The target is the MaoC-like domain-containing protein.

Target sequence: MSSRRFESAAKLAATEGEELGPGDWFTVSQDVIDRFADATGDRQWIHVDVERAAREAPGGTTIAHGMLTLSLLGTLQPTVYTVGAGRIVNVGANRLRFLNPVPAGARVRSREVVRSAEHSKGGLRVTSEVTVEIEGATRPALVAEIVFLYFDGAGT

Starting minibinder sequence: GLDDVDWASLDFDELVNLAIENSDDPEGFKKFVEKNRDYLLDLAIDDVFDESLPKEERRRLRIEFFNRLQLLAVLDKENGGAIPKI

In silico complex, binder last:
Amino acid sequence: MSSRRFESAAKLAATEGEELGPGDWFTVSQDVIDRFADATGDRQWIHVDVERAAREAPGGTTIAHGMLTLSLLGTLQPTVYTVGAGRIVNVGANRLRFLNPVPAGARVRSREVVRSAEHSKGGLRVTSEVTVEIEGATRPALVAEIVFLYFDGAGT
Amino acid sequence: GLDDVDWASLDFDELVNLAIENSDDPEGFKKFVEKNRDYLLDLAIDDVFDESLPKEERRRLRIEFFNRLQLLAVLDKENGGAIPKI
Repeated sequence: MSSRRFESAAKLAATEGEELGPGDWFTVSQDVIDRFADATGDRQWIHVDVERAAREAPGGTTIAHGMLTLSLLGTLQPTVYTVGAGRIVNVGANRLRFLNPVPAGARVRSREVVRSAEHSKGGLRVTSEVTVEIEGATRPALVAEIVFLYFDGAGT
Repeated sequence: GLDDVDWASLDFDELVNLAIENSDDPEGFKKFVEKNRDYLLDLAIDDVFDESLPKEERRRLRIEFFNRLQLLAVLDKENGGAIPKI
């Protein structure tokens, strides 16, 4: 699968209602989970204690943090599309739902649909719905309505 | 066993009862569900019990939700009756 390239945010916005993706699979290894745990201080046993999870977790594995799965959009989204532009501001998310745990070693990928776009002074605010799916699962890991503000401009 | 279950036919209460019956601590699991019912319904709200979906999809969603219930019950017990952020 190849990522779509949009020459501008306006071209991205023109896809409103169209499903973009899926992107490439990414393996959520225990090493990735452990590094996120170290960075955030969230070392709950269900994320980092492989031996305990094997004994005590119903699925027999550790799981990724929900917030790690959201944070992976930084590597997942470019496998769905890129936008040729000047500056991009991550505004945030209007909603976020964690729907399904991601087991250590599972693969994830994202899909995205532009829901709306509005002009703001000098930029284009694009609201999209992102779905992060888990290989072999029916329920996605998460669904979020994310917001980016794109500025075309050169050399500002 | 669980191999025999007609997952696609189960409503929320039937699925929860199945999870209770198949847990290591049915009484504790039952208390967990009673305390957290609205939260657990919210987790399932958009798709798990959507009867318009194809039967095999409904089956898989209910199995996945069942597995999540089992995980949440284990985590609730470990944290003195508080579901941790995961």

All structures are computer models, and the effects on binding are predicted from them rather than measured.

## Variant 1: R68Y

Binder Arg68, in helix 3, hydrogen-bonds to the backbone of target Phe98 and Leu99, touches Pro101 and lies near Arg139. The R68Y variant is predicted to bind far better and becomes the parent for the next mutations. Tyr68 gives up the hydrogen bonds and rests against target Leu99 and Pro101. The gain probably reflects nonpolar packing and relief from repulsion between the two arginines.

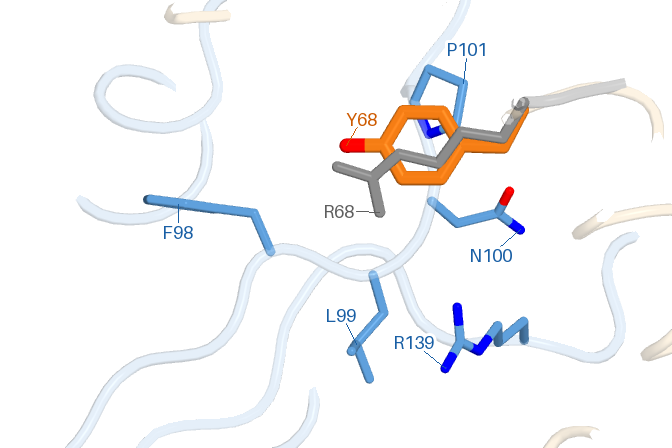
R68Y, with the old side chain in gray, the new one in orange, and target Phe98, Leu99, Asn100, Pro101 and Arg139 in blue. Dashes in these pictures mark polar contacts in a single prediction; some don't hold up in repeat predictions, and the text doesn't count them.

## Variant 2: E64T/I86T

Binder Glu64, in helix 3, touches target Ala137 and hydrogen-bonds to Asn100 and the backbone of Thr138 and Arg139. The binder's terminal Ile86 contacts target His47, Ile63 and Gly66. With E64T/I86T, the binder is expected to bind less tightly. Thr64 touches only target Arg139, and Thr86 keeps only a backbone hydrogen bond to target Gly66, so either mutation could be responsible.

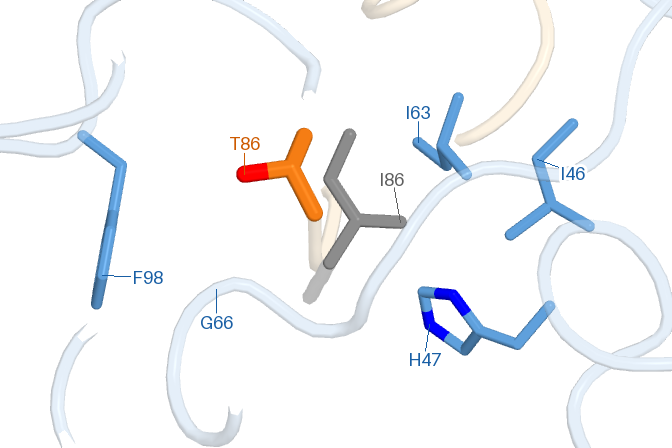
I86T beside target His47, Ile63 and Gly66.

## Variant 3: E64S

This mutation changes only the binder's hydrogen-bonding Glu64. In the models, E64S appears to impair binding. Ser64 touches target Arg139 but is probably too short to bridge Asn100 and the backbone around Thr138.

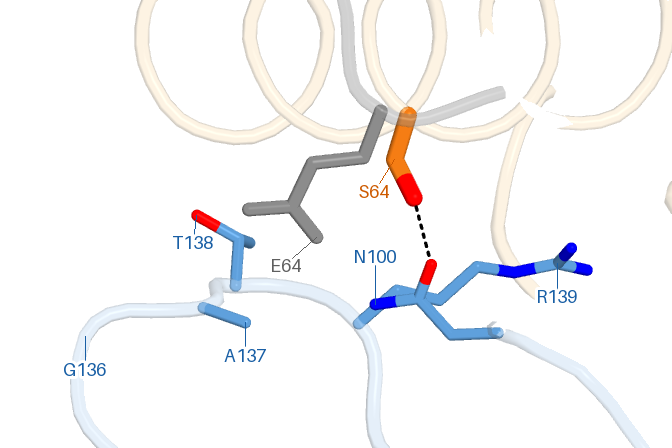
E64S with target Asn100, Ala137, Thr138 and Arg139.

## Variant 4: D42L/E78W

Binder Asp42 (helix 2) and Glu78 (helix 3) form salt bridges with target Arg97 and Arg52, respectively. With D42L/E78W, binding is expected to stay about level with the parent, which is retained. Both bridges disappear, but Leu42 keeps a backbone hydrogen bond to target Arg97. Trp78 lies against target Glu56, where added packing and reduced repulsion may offset the losses.

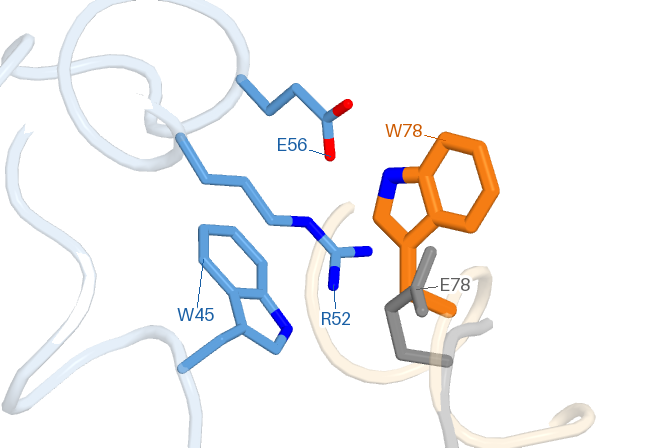
E78W near target Trp45, Arg52 and Glu56.

## Variant 5: K30E/R60E

Binder Lys30, in helix 2, makes no consistent target contact, while Arg60, in helix 3, touches target Thr138. K30E/R60E leaves predicted binding about the same and is not kept. Glu30 remains outside the interface, and Glu60 adds a hydrogen bond to target Thr138, which may merely replace one with water.

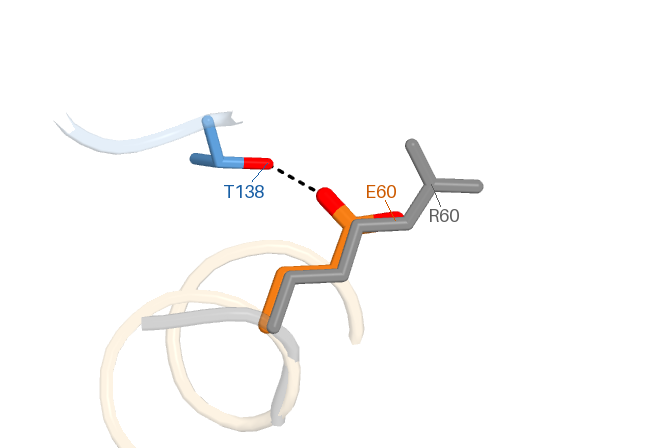
R60E next to target Thr138.

## Variant 6: D47N/Q70Y

Binder Asp47, in a loop, forms a salt bridge with target Arg139, and binder Gln70, in helix 3, touches target Pro58. With D47N/Q70Y in place, predicted binding falls. Tyr70 preserves the proline contact, whereas Asn47 no longer engages the target consistently. The lost charge pair is the likelier cause, although neither mutation is tested alone.

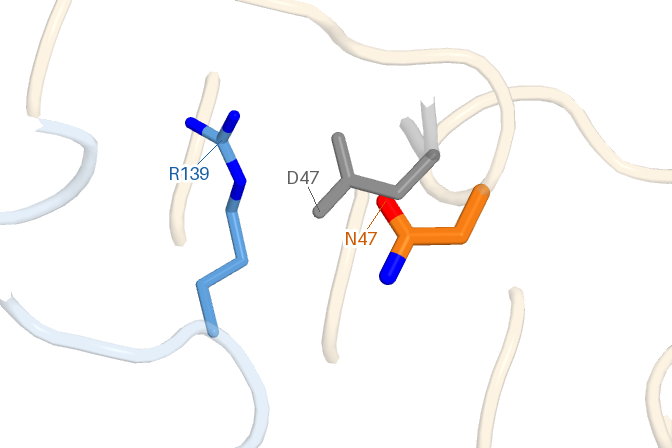
D47N with target Arg139.

## Variant 7: E64H/L71W

Binder Glu64 supplies several hydrogen bonds, and Leu71, further along helix 3, sits among target Ile46, Pro58 and Pro101. The E64H/L71W variant is predicted to bind far worse. The complex cannot be modelled reliably, so the new contacts are unknown. Crowding by tryptophan and loss of the glutamate's bonds are both plausible.

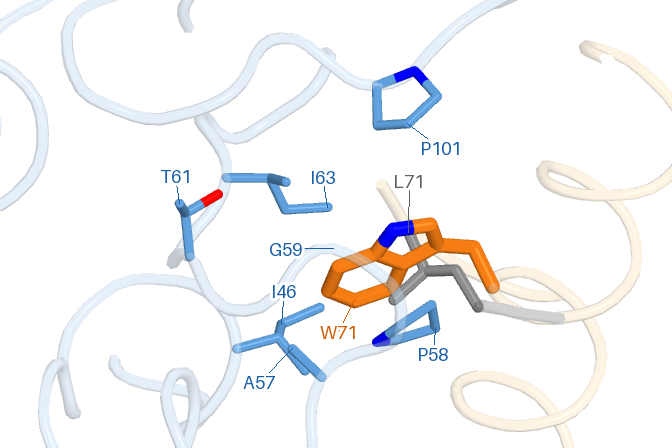
L71W with target Ile46, Pro58, Ile63 and Pro101.

## Variant 8: E64N

Binder Glu64 links target Asn100 to the backbone of Thr138 and Arg139. With E64N, the binder is expected to bind less tightly. Asn64 keeps the hydrogen bond to target Asn100 but loses those to the backbone, suggesting that the full network needs glutamate's reach, its charge or both.

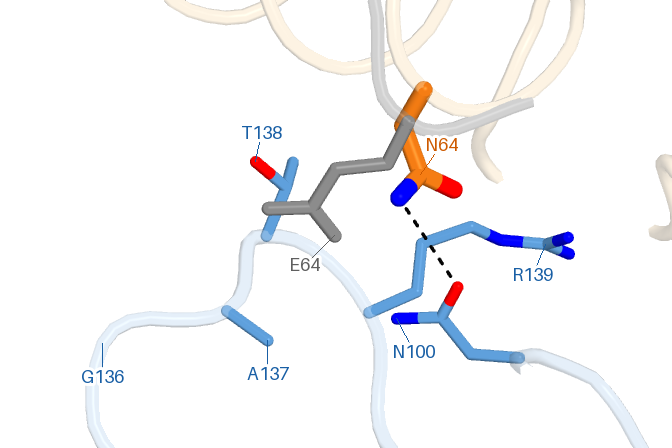
E64N beside target Asn100, Thr138 and Arg139.

## Variant 9: E78D

Binder Glu78 pairs with target Arg52 and lies near the like-charged Glu56. In the models, E78D appears to improve binding, and this variant becomes the parent. Asp78 keeps both charged neighbours and adds a hydrogen bond to target Trp45. The shorter side chain probably positions its carboxylate better, outweighing binder Ile86's lost contacts with target His47 and Ile63.

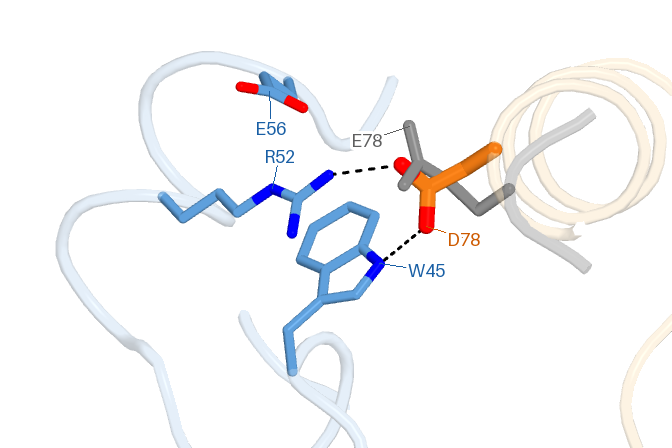
E78D among target Trp45, Arg52 and Glu56.

## Variant 10: L71V

Binder Leu71 contacts target Ile46, Pro58 and Pro101. Once L71V is introduced, binding is expected to decrease sharply relative to the parent. Val71 reaches only target Pro58, and binder Leu75 loses contact with target Trp45. The shorter, branched side chain probably underfills this hydrophobic site.

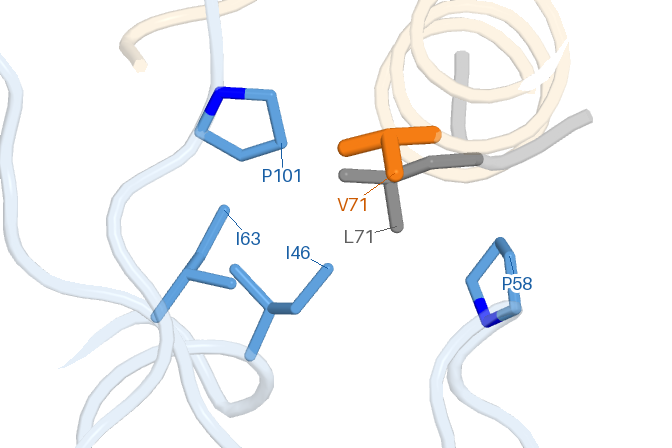
L71V with target Ile46, Pro58, Ile63 and Pro101.

## Variant 11: R60K

Binder Arg60 rests against target Thr138. R60K has little effect on predicted binding, so the parent stands. Lys60 keeps both the contact and the positive charge, suggesting that arginine's guanidinium group offers nothing special here.

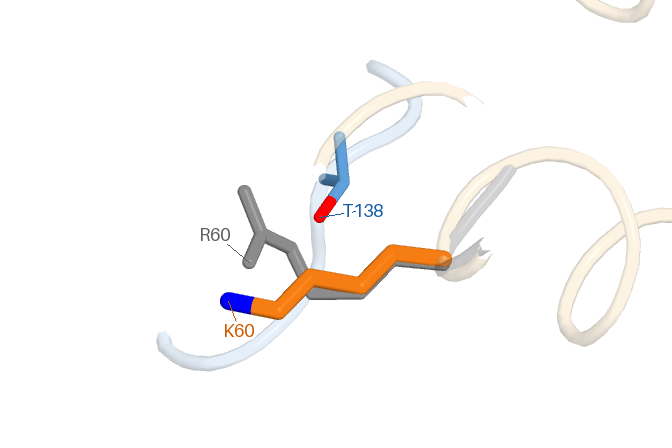
R60K beside target Thr138.

## Variant 12: V48W/L61W

Binder Val48 (loop) and Leu61 (helix 3) both touch target Arg139, and the leucine also meets target Thr138. With V48W/L61W in place, predicted binding falls steeply. No trustworthy bound arrangement emerges, so contacts cannot explain the result. Two indole rings may be too bulky to fit around this target loop.

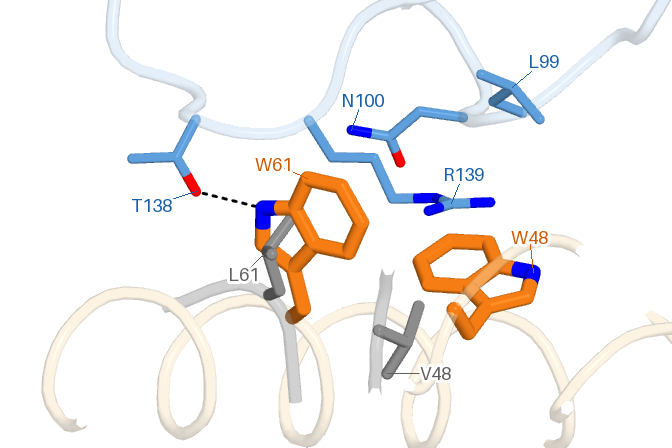
V48W/L61W with target Leu99, Asn100, Thr138 and Arg139.

## Variant 13: I45G/R60Q

Binder Ile45, in a loop, has no persistent target contact, while Arg60 touches target Thr138. The I45G/R60Q variant is predicted to bind better and becomes the parent. Gln60 keeps the threonine contact, and Gly45 only grazes target Arg139. Binder Ala44 gains a backbone hydrogen bond to that arginine, and binder Tyr68 now touches target Asn100, although binder Asp46 loses a salt bridge to target Arg97. Glycine may let the loop settle more favorably, but the two mutations are not separated.

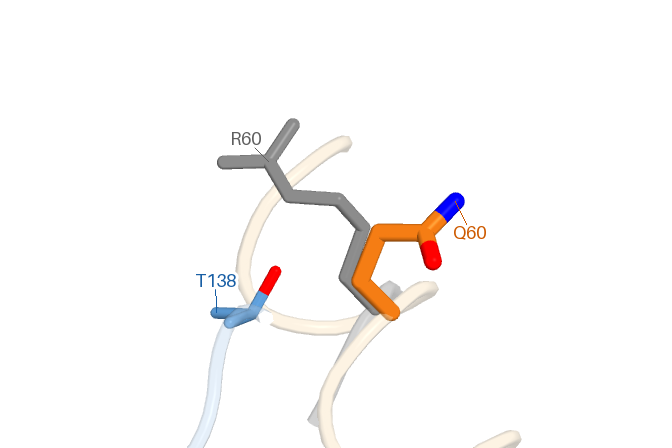
R60Q next to target Thr138.

## Variant 14: L71V

In the new parent, binder Leu71 still spans target Ile46, Pro58 and Pro101. With L71V, the binder is again expected to bind less tightly, though the penalty is smaller than before. Val71 retains only target Pro58, supporting the inference that leucine's reach matters.

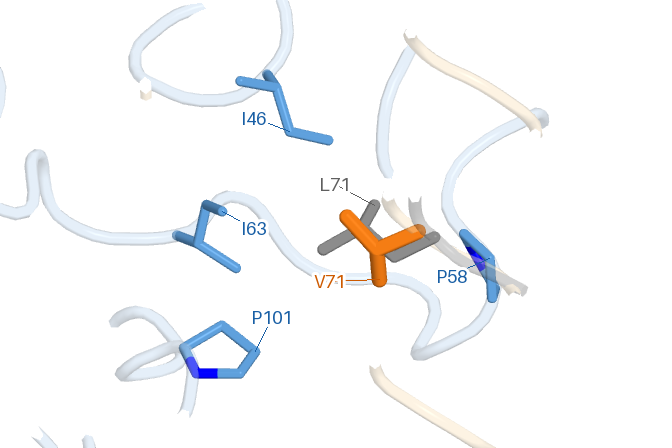
L71V near target Ile46, Pro58, Ile63 and Pro101.

## Variant 15: E64M/Y68L

Binder Glu64 makes its hydrogen bonds one helical turn from Tyr68, which covers target Leu99, Asn100 and Pro101. In the models, E64M/Y68L appears to impair binding. Met64 touches target Asn100 and Arg139 without hydrogen bonding. Leu68 reaches only target Pro101, which binder Leu71 no longer contacts. Lost polar bonds and reduced packing may both contribute.

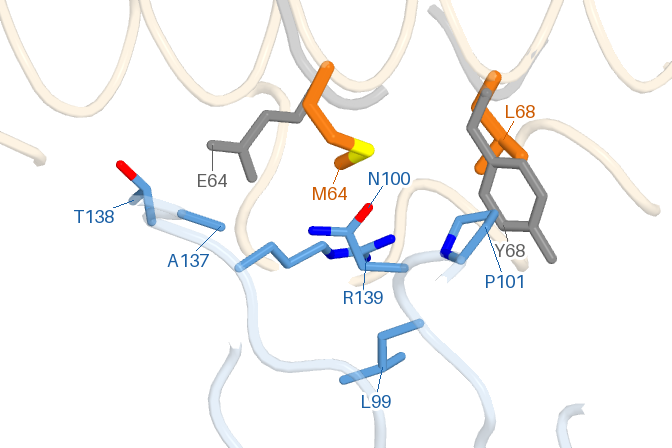
E64M/Y68L with target Leu99, Asn100, Pro101, Thr138 and Arg139.

## Variant 16: L71A/D78T

Binder Leu71 fills the hydrophobic site, while Asp78 engages target Trp45 and Arg52. With L71A/D78T, binding is expected to drop far below that of the parent. Ala71 touches only target Pro58, and Thr78 keeps the hydrogen bond to target Trp45 but loses the salt bridge. The valine variants implicate position 71, though the missing charge may add to the penalty.

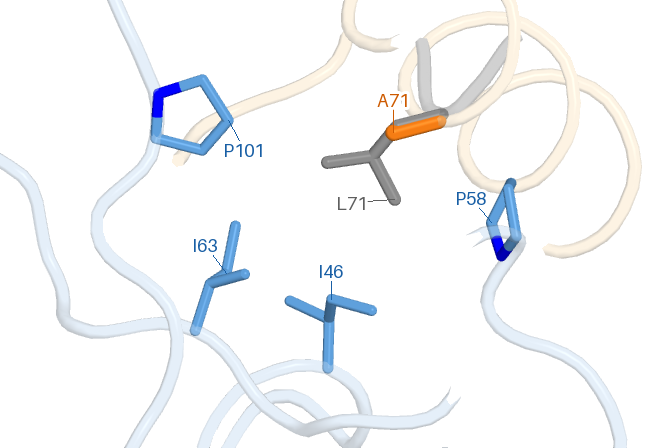
L71A among target Ile46, Pro58, Ile63 and Pro101.

## Variant 17: L61R/Y68W

Binder Leu61 contacts target Thr138 and Arg139, and binder Tyr68 lies along target Leu99 to Pro101. L61R/Y68W weakens predicted binding. Arg61 keeps the leucine's contacts but brings a positive charge close to target Arg139. Trp68 touches only target Pro101, and binder Leu71 loses that contact. Repulsion and a poorer ring fit are both possible causes.

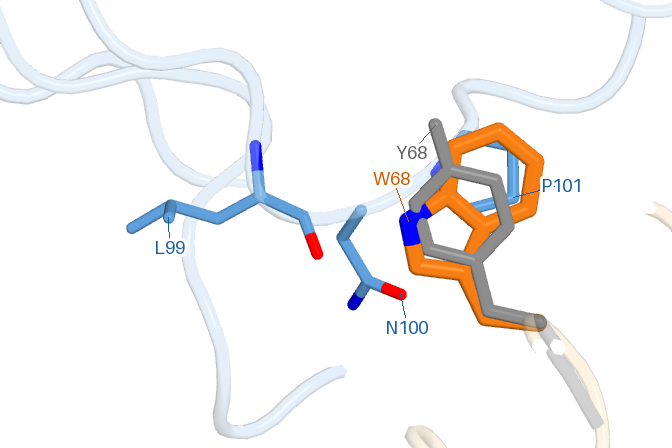
Y68W beside target Leu99, Asn100 and Pro101.

## Final design

The best design is variant 13, which carries I45G/R60Q/R68Y/E78D. Its interface is modelled with confidence, and it is predicted to bind far better than the starting minibinder.

Final sequence: GLDDVDWASLDFDELVNLAIENSDDPEGFKKFVEKNRDYLLDLAGDDVFDESLPKEERRQLRIEFFNYLQLLAVLDKDNGGAIPKI

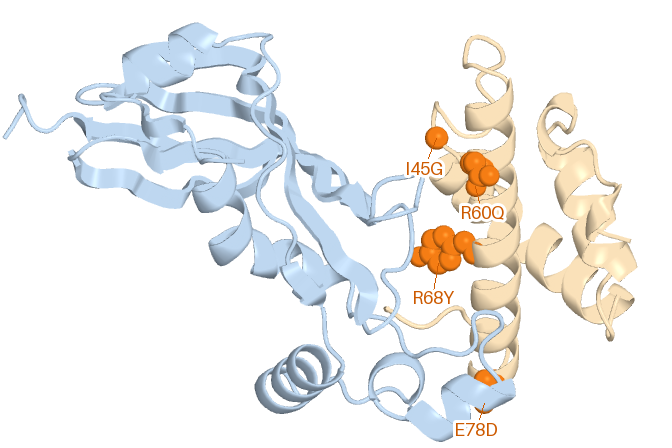
The final complex, with the target in pale blue, the binder in pale orange and the side chains that differ from the start as orange spheres.

## What the predictions favor

Binder helix 3 carries most of the interface. The predictions favor glutamate at 64 to bridge target Asn100 and the Thr138 and Arg139 backbone, and tyrosine at 68 to cover target Leu99 to Pro101. They also favor leucine at 71 to fill the site formed by target Ile46, Pro58 and Pro101, and a short acidic side chain at 78 to engage target Trp45 and Arg52.

Paired mutations give less direct support for binder Gly45, acidic Asp47 and the moderately sized hydrophobic Val48 and Leu61, all around target Arg139. Binder position 60 appears to tolerate varied polar side chains. The changes to avoid are shortening or neutralizing binder Glu64, shrinking Leu71 and, more tentatively, placing tryptophan at 71 or adding bulky rings or positive charge near target Arg139.